# Side-chain choices for a minibinder against the SurA PpiC domain

The surface covered by this binder lay on a PpiC domain of SurA, a periplasmic chaperone from Escherichia coli. It combined a largely hydrophobic patch of leucine, isoleucine, phenylalanine and histidine side chains with loops presenting a proline, a glycine and several charged or polar groups.

Target sequence: VTEVHARHILLKPSPIMTDEQARVKLEQIAADIKSGKTTFAAAAKEFSQDPGSANQGGDLGWATPDIFDPAFRDALTRLNKGQMSAPVHSSFGWHLIELLD

Starting minibinder, 82 residues: LSRREKVEVFADYFRRIREALEAGDYDRAFRLFKEMVSMAEKFYEEGVFIDFASTPAFAFAAHMLKDRKGFKEVIRRALARR

Folding the sequences together gives this model.
Amino acid sequence: VTEVHARHILLKPSPIMTDEQARVKLEQIAADIKSGKTTFAAAAKEFSQDPGSANQGGDLGWATPDIFDPAFRDALTRLNKGQMSAPVHSSFGWHLIELLD
Amino acid sequence: LSRREKVEVFADYFRRIREALEAGDYDRAFRLFKEMVSMAEKFYEEGVFIDFASTPAFAFAAHMLKDRKGFKEVIRRALARR
């Protein structure tokens, strides 16, 4: 299995943010990234709830996809280099995922 | 420390752990990993729960350190509050 370089933004449903609200918020963030209103890295710093990557622009480093939650892994392996996913639901919550290499 | 500042403590630990792993210094990476877990326990005793372990970044660090002596104990502690 080949290592890939990926980054992501995580939103976790909570008593104040429903599952659907998390998904919709990521759709808004994705649209802002695609339009150039923000960058993926800036959005990760502002919104991501993964403290292990948020301040580094969502960067997860080089890893084999197999180490991640199945839904995250499957979405990541379907991406082409430079591609950002639609919102992906995993056991952690909702993600935007981008394959960097 | 405020809740935001406590989150930044974890962000700093994760950054330092990743730097150590990239340098091949698994002893230092695991020492930092253990310190991070201990800090989480201290914050919890202070009444603040920060879920640093239910994330892809944690999964990565845990995977890289899974063969270290004592890892199973440390991971159990990290996941105890989830």

All structures and outcomes here were computed, and none was tested at the bench.

In the starting model, the binder's first helix lay along a target loop, with Phe10 and Phe14 against target Pro51, Glu8 hydrogen bonded to target Asn55, and Arg18 paired with target Asp59. A binder loop reached target Lys12 and Asp50, and the third helix covered the hydrophobic patch. Each mutant was compared with the parent sequence, meaning the best design up to that point.

## 1. R68Q

There was reason to expect that R68Q made binding neither stronger nor weaker. Binder Arg68 sat in a loop without any lasting contact with the target, and glutamine made none either, so the positive charge apparently mattered little. The mutation was not kept.

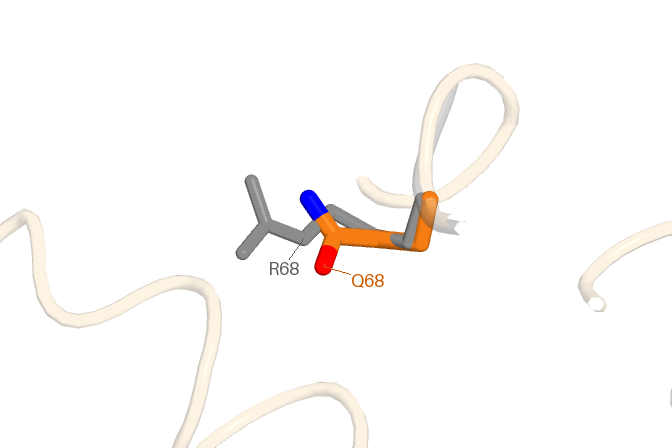
R68Q, with the old side chain in gray and the new one in orange; target residues, blue in the close-ups, were too distant to be drawn here. Only one of the repeated predictions is pictured each time, with dashes for its possible hydrogen bonds; the discussion ignores those that don't recur across predictions.

## 2. S54L

The predicted interaction with the target suffered with S54L. Ser54, in a binder loop, had hydrogen bonded to target Lys12 through its backbone, and the mutant could not be placed reliably. Leucine has the same backbone groups, so its bulk or conformational preferences may have disturbed the loop. Serine stayed.

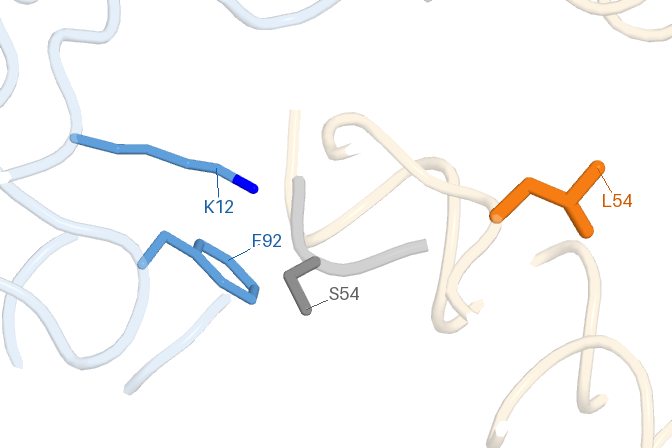
S54L superimposed on the parent's pose, with target Lys12 and Phe92.

## 3. F10I

The binder bearing F10I was predicted to stick to the target better than the parent sequence. In the first helix, isoleucine rested on target Pro51 just as phenylalanine had, while binder Arg18 gained packing against target Leu60. A smaller hydrophobic group may have let the helix settle more comfortably against the target. F10I was carried forward.

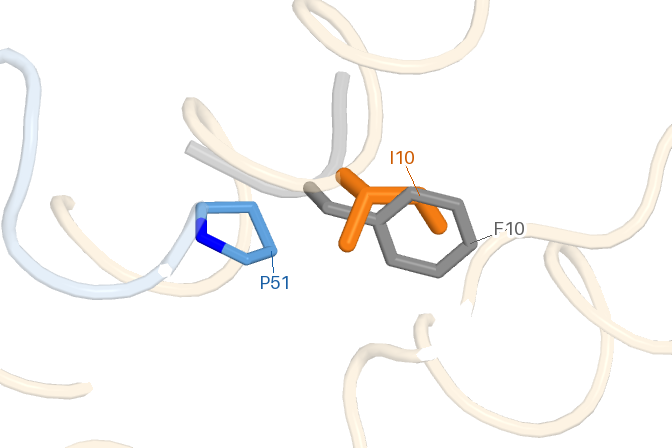
F10I beside target Pro51.

## 4. F14S

In silico, F14S lowered affinity sharply. Phe14, a turn further along the binder's first helix, had covered target Pro51 and Gly52; with serine, no dependable binding arrangement emerged. A proline ring and an exposed glycine backbone offer a good resting place for an aromatic face, which a small hydroxyl side chain probably could not replace. The parent sequence was retained.

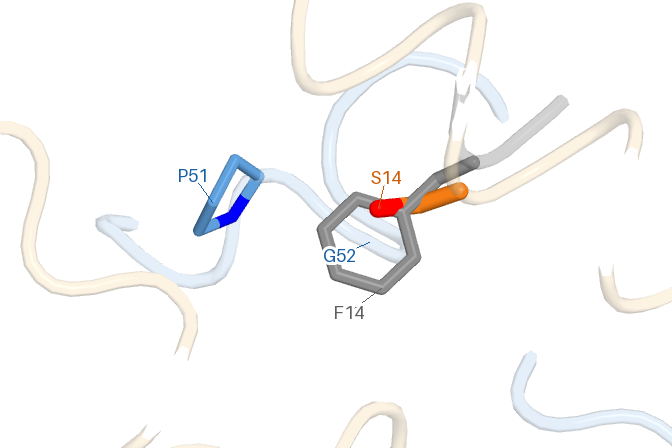
F14S with target Pro51 and Gly52.

## 5. P56W

P56W was expected to make binding much weaker. At the start of the binder's third helix, Pro56 had nestled among target His8, Leu60, Phe68, Phe72, Phe92 and His95. The mutant's position on the target was uncertain. Tryptophan was probably too large for this pocket, and it also gave up the rigidity that proline brings to a helix's first turn. Proline was kept.

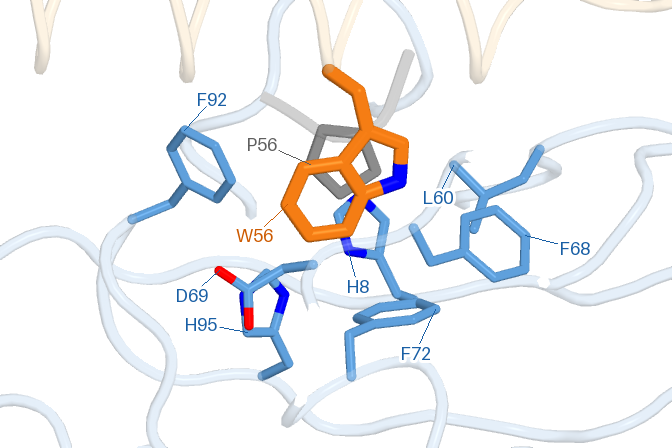
P56W among target His8, Leu60, Phe68, Asp69, Phe72, Phe92 and His95.

## 6. H63Y

The modelled interaction suffered with H63Y. Both histidine and tyrosine leaned on target Ile67 from the third helix, and binder Ser54 even picked up a contact with target Phe92. The contacts therefore did not explain the decline, and the mutation was dropped.

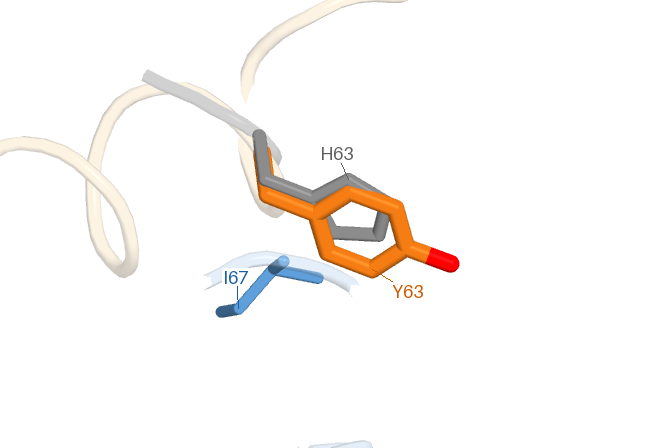
H63Y next to target Ile67.

## 7. R18M

The R18M binder was predicted to hold the target far less well than the parent sequence. From the first helix, Arg18 had formed a salt bridge with target Asp59, hydrogen bonded to its backbone and lain against target Leu60. Methionine is long and flexible but can reproduce neither polar interaction, a likely reason that no convincing complex was found. Arginine stayed.

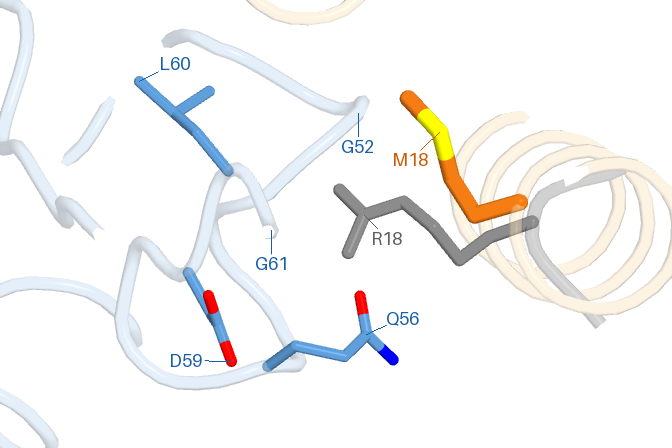
R18M with target Gly52, Gln56, Asp59, Leu60 and Gly61.

## 8. R18L

Computed affinity fell steeply with R18L, and the binder's placement was again unreliable. Leucine, like methionine, offered no charge or side-chain donor to target Asp59. Together these mutants suggested that hydrophobic bulk could not stand in for arginine's guanidinium group. The parent sequence was unchanged.

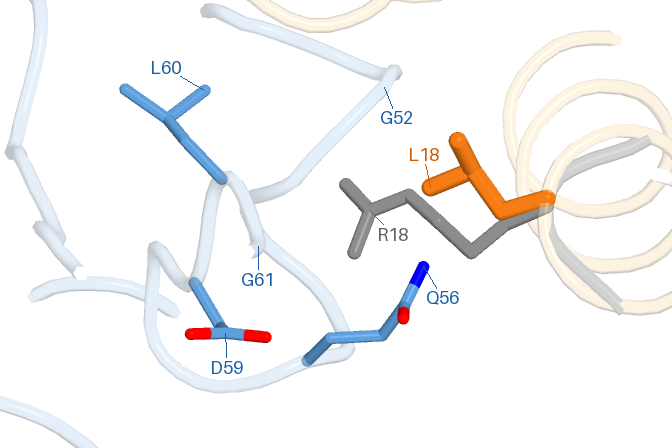
R18L overlaid on the parent's pose, with target Gly52, Gln56, Asp59, Leu60 and Gly61.

## 9. F14N

There was reason to expect far weaker binding from F14N. The phenyl ring over target Pro51 and Gly52 was gone, and the model gave no trustworthy arrangement in its place. Asparagine has a flat amide, but it was presumably too small and polar to cover this stretch of loop. It was not adopted.

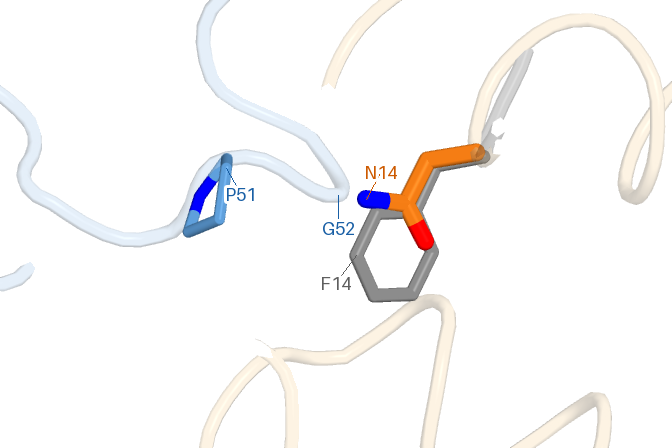
F14N placed on the parent's pose, with target Pro51 and Gly52.

## 10. H63R

The predicted interaction suffered badly with H63R. Binder His63 had rested against target Ile67, whereas the arginine mutant lacked a well-defined binding mode. A long, charged side chain was plausibly a poor partner for isoleucine. Since tyrosine had also lost ground, though less, a compact ring seemed to fit best, and histidine remained.

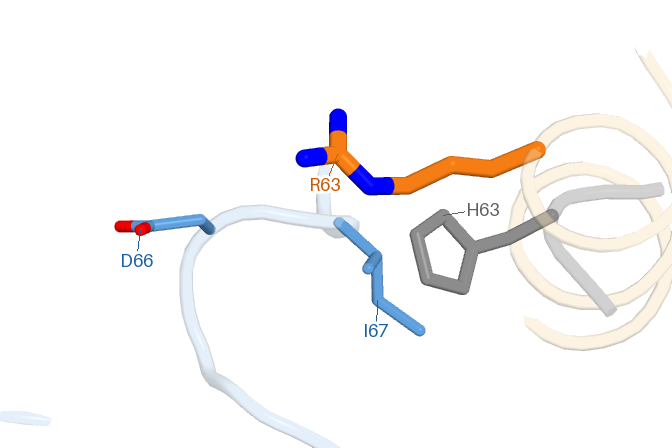
H63R near target Asp66 and Ile67.

## 11. F52Y

The binder carrying F52Y was predicted to grip the target better than the parent sequence. This loop residue only grazed target Pro51, with or without the hydroxyl, while nearby binder Ser54 gained packing against target Phe92. A subtle adjustment of the loop was possible, but the same contact had appeared with H63Y, so it was not a sufficient explanation. F52Y joined F10I in the parent sequence.

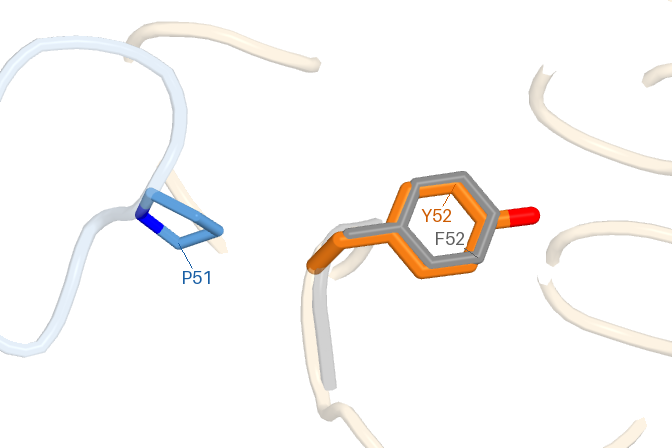
F52Y beside target Pro51.

## 12. T55P

In silico, T55P caused a large drop in affinity. Thr55, in the binder loop, had touched target Leu10 and Asp50 and hydrogen bonded to the latter. Proline has neither a hydroxyl nor a backbone NH to donate, and it restricts the backbone. Either effect could explain why the mutant had no reliable placement. Threonine was retained.

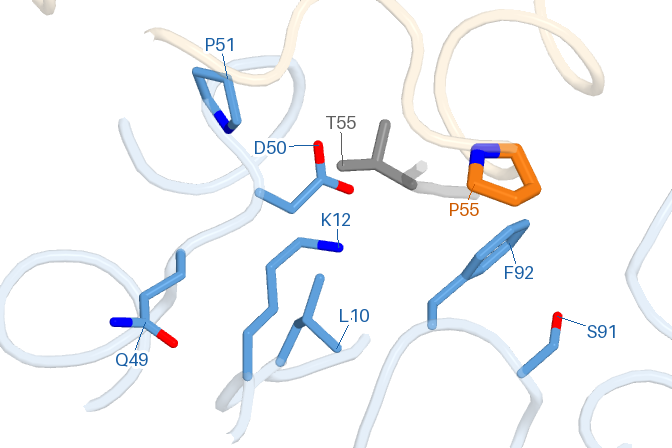
T55P superimposed on the parent's pose, with target Leu10, Lys12, Gln49, Asp50, Pro51, Ser91 and Phe92.

## 13. F14N

F14N, now on the F10I+F52Y background, was again expected to weaken binding greatly. Without the ring against target Pro51 and Gly52, the complex was once more poorly defined. Binder Tyr52, though close to the same proline, evidently did not compensate, and Phe14 stayed.

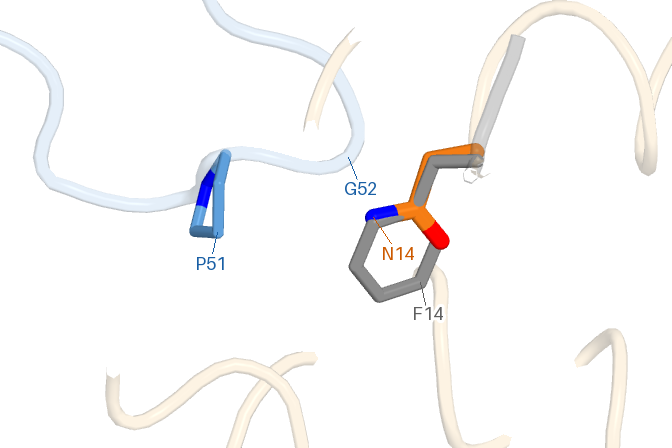
F14N with target Pro51 and Gly52.

## 14. R15Q

The modelled interaction was essentially unaffected by R15Q. Arg15 in the first helix had only brushed target Gln56. Glutamine hydrogen bonded to it, while binder Ser54 lost its packing against target Phe92. These changes may have cancelled, or the new bond may have offered little over bonding to water. The mutation was left out.

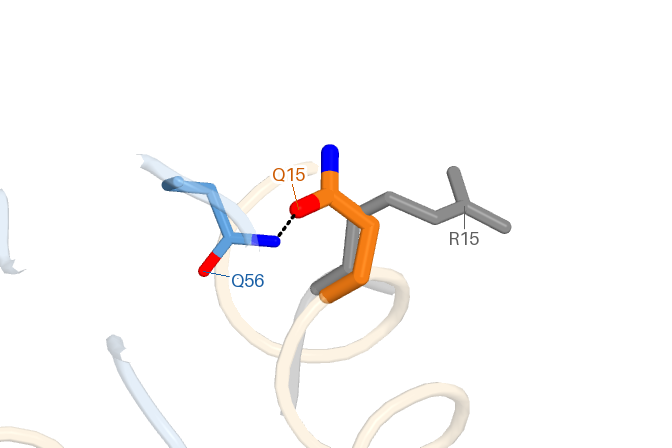
R15Q next to target Gln56.

## 15. T55F

The T55F binder was predicted to stick far worse than the parent sequence, and its position could not be established. Phenylalanine removed the hydroxyl beside target Asp50 and probably crowded the space by target Leu10. Along with T55P, this pointed to a need for a small residue able to hydrogen bond, so Thr55 remained.

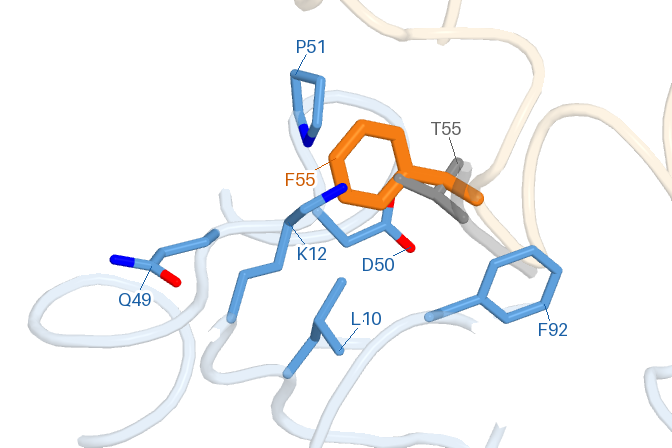
T55F among target Leu10, Lys12, Gln49, Asp50, Pro51 and Phe92.

## 16. F60V

Computed affinity rose substantially with F60V. In the binder's third helix, Phe60 had lain against target Ala63 and Ile67. Valine kept Ile67 and exchanged Ala63 for target Phe68, part of the pocket around binder Pro56. The shorter, branched side chain may have allowed a snugger fit on the hydrophobic patch. The parent sequence became F10I+F52Y+F60V.

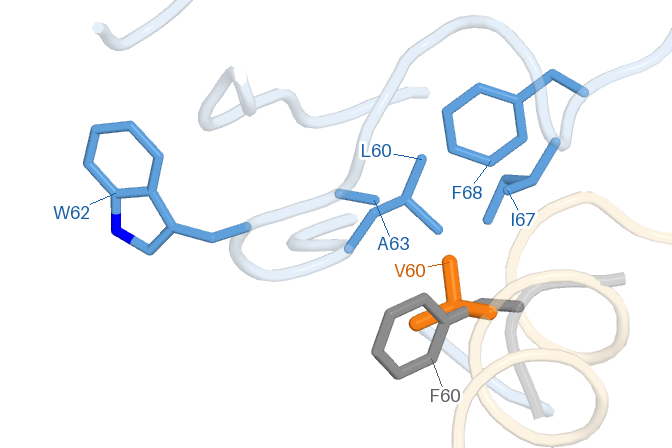
F60V with target Leu60, Trp62, Ala63, Ile67 and Phe68.

## 17. V7I

V7I was expected to leave binding about where it was. Valine at this first-helix position made only glancing contact with target Pro51, and isoleucine did the same. The extra carbon apparently found nothing useful to cover, and valine was kept.

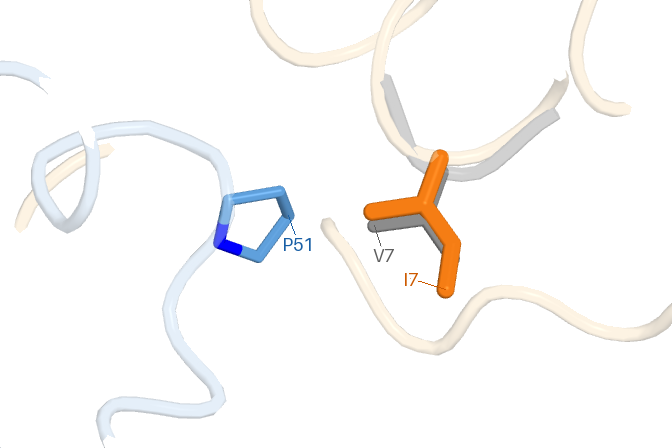
V7I near target Pro51.

## 18. F14H

The predicted interaction suffered with F14H. Histidine still lay on target Gly52 but lost Pro51, although binder Thr55 regained a contact with target Leu10 that the current parent lacked. The setback was smaller than with serine or asparagine, suggesting that a smaller, more polar aromatic ring did part of phenylalanine's job. The mutation was not kept.

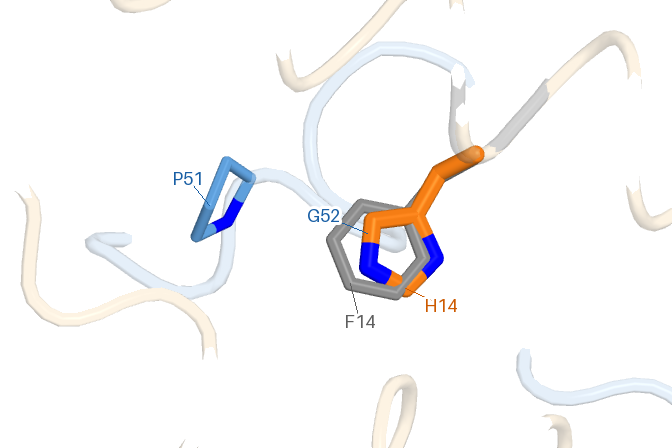
F14H with target Pro51 and Gly52.

## What this target wants from a binder

The best design was F10I+F52Y+F60V, which ranked far above the start and had a confidently predicted interface.

Final sequence: LSRREKVEVIADYFRRIREALEAGDYDRAFRLFKEMVSMAEKFYEEGVFIDYASTPAFAVAAHMLKDRKGFKEVIRRALARR

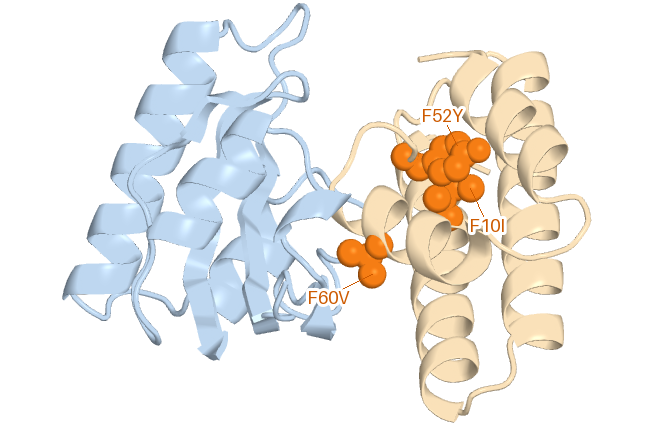
The whole final complex, with the target in pale blue, the binder in pale orange, and the side chains changed by F10I+F52Y+F60V as orange spheres.

The predictions favored a compact proline at binder position 56 in the target's hydrophobic pocket, a phenyl ring at 14 across target Pro51 and Gly52, arginine at 18 against target Asp59, and a small hydrogen-bonding threonine at 55 beside target Asp50. Every replacement tried at these positions lowered predicted binding, as did larger residues in place of binder Ser54 and His63. Binder Glu8, Asp51 and Ala57 also made polar contacts, with target Asn55, Lys12 and Asp50 respectively, but were never varied.

Around these anchors, the models preferred branched aliphatic side chains to phenylalanine: isoleucine at binder position 10 against target Pro51 and, above all, valine at 60 against target Ile67 and Phe68. Tyrosine was favored at binder position 52 for less obvious reasons, while the mutations at 7, 15 and 68 made little difference. On these predictions, the things to avoid were extra bulk at binder positions 54 to 56, small polar residues over the target's proline and glycine, and hydrophobic replacements for the side chains that met its aspartates.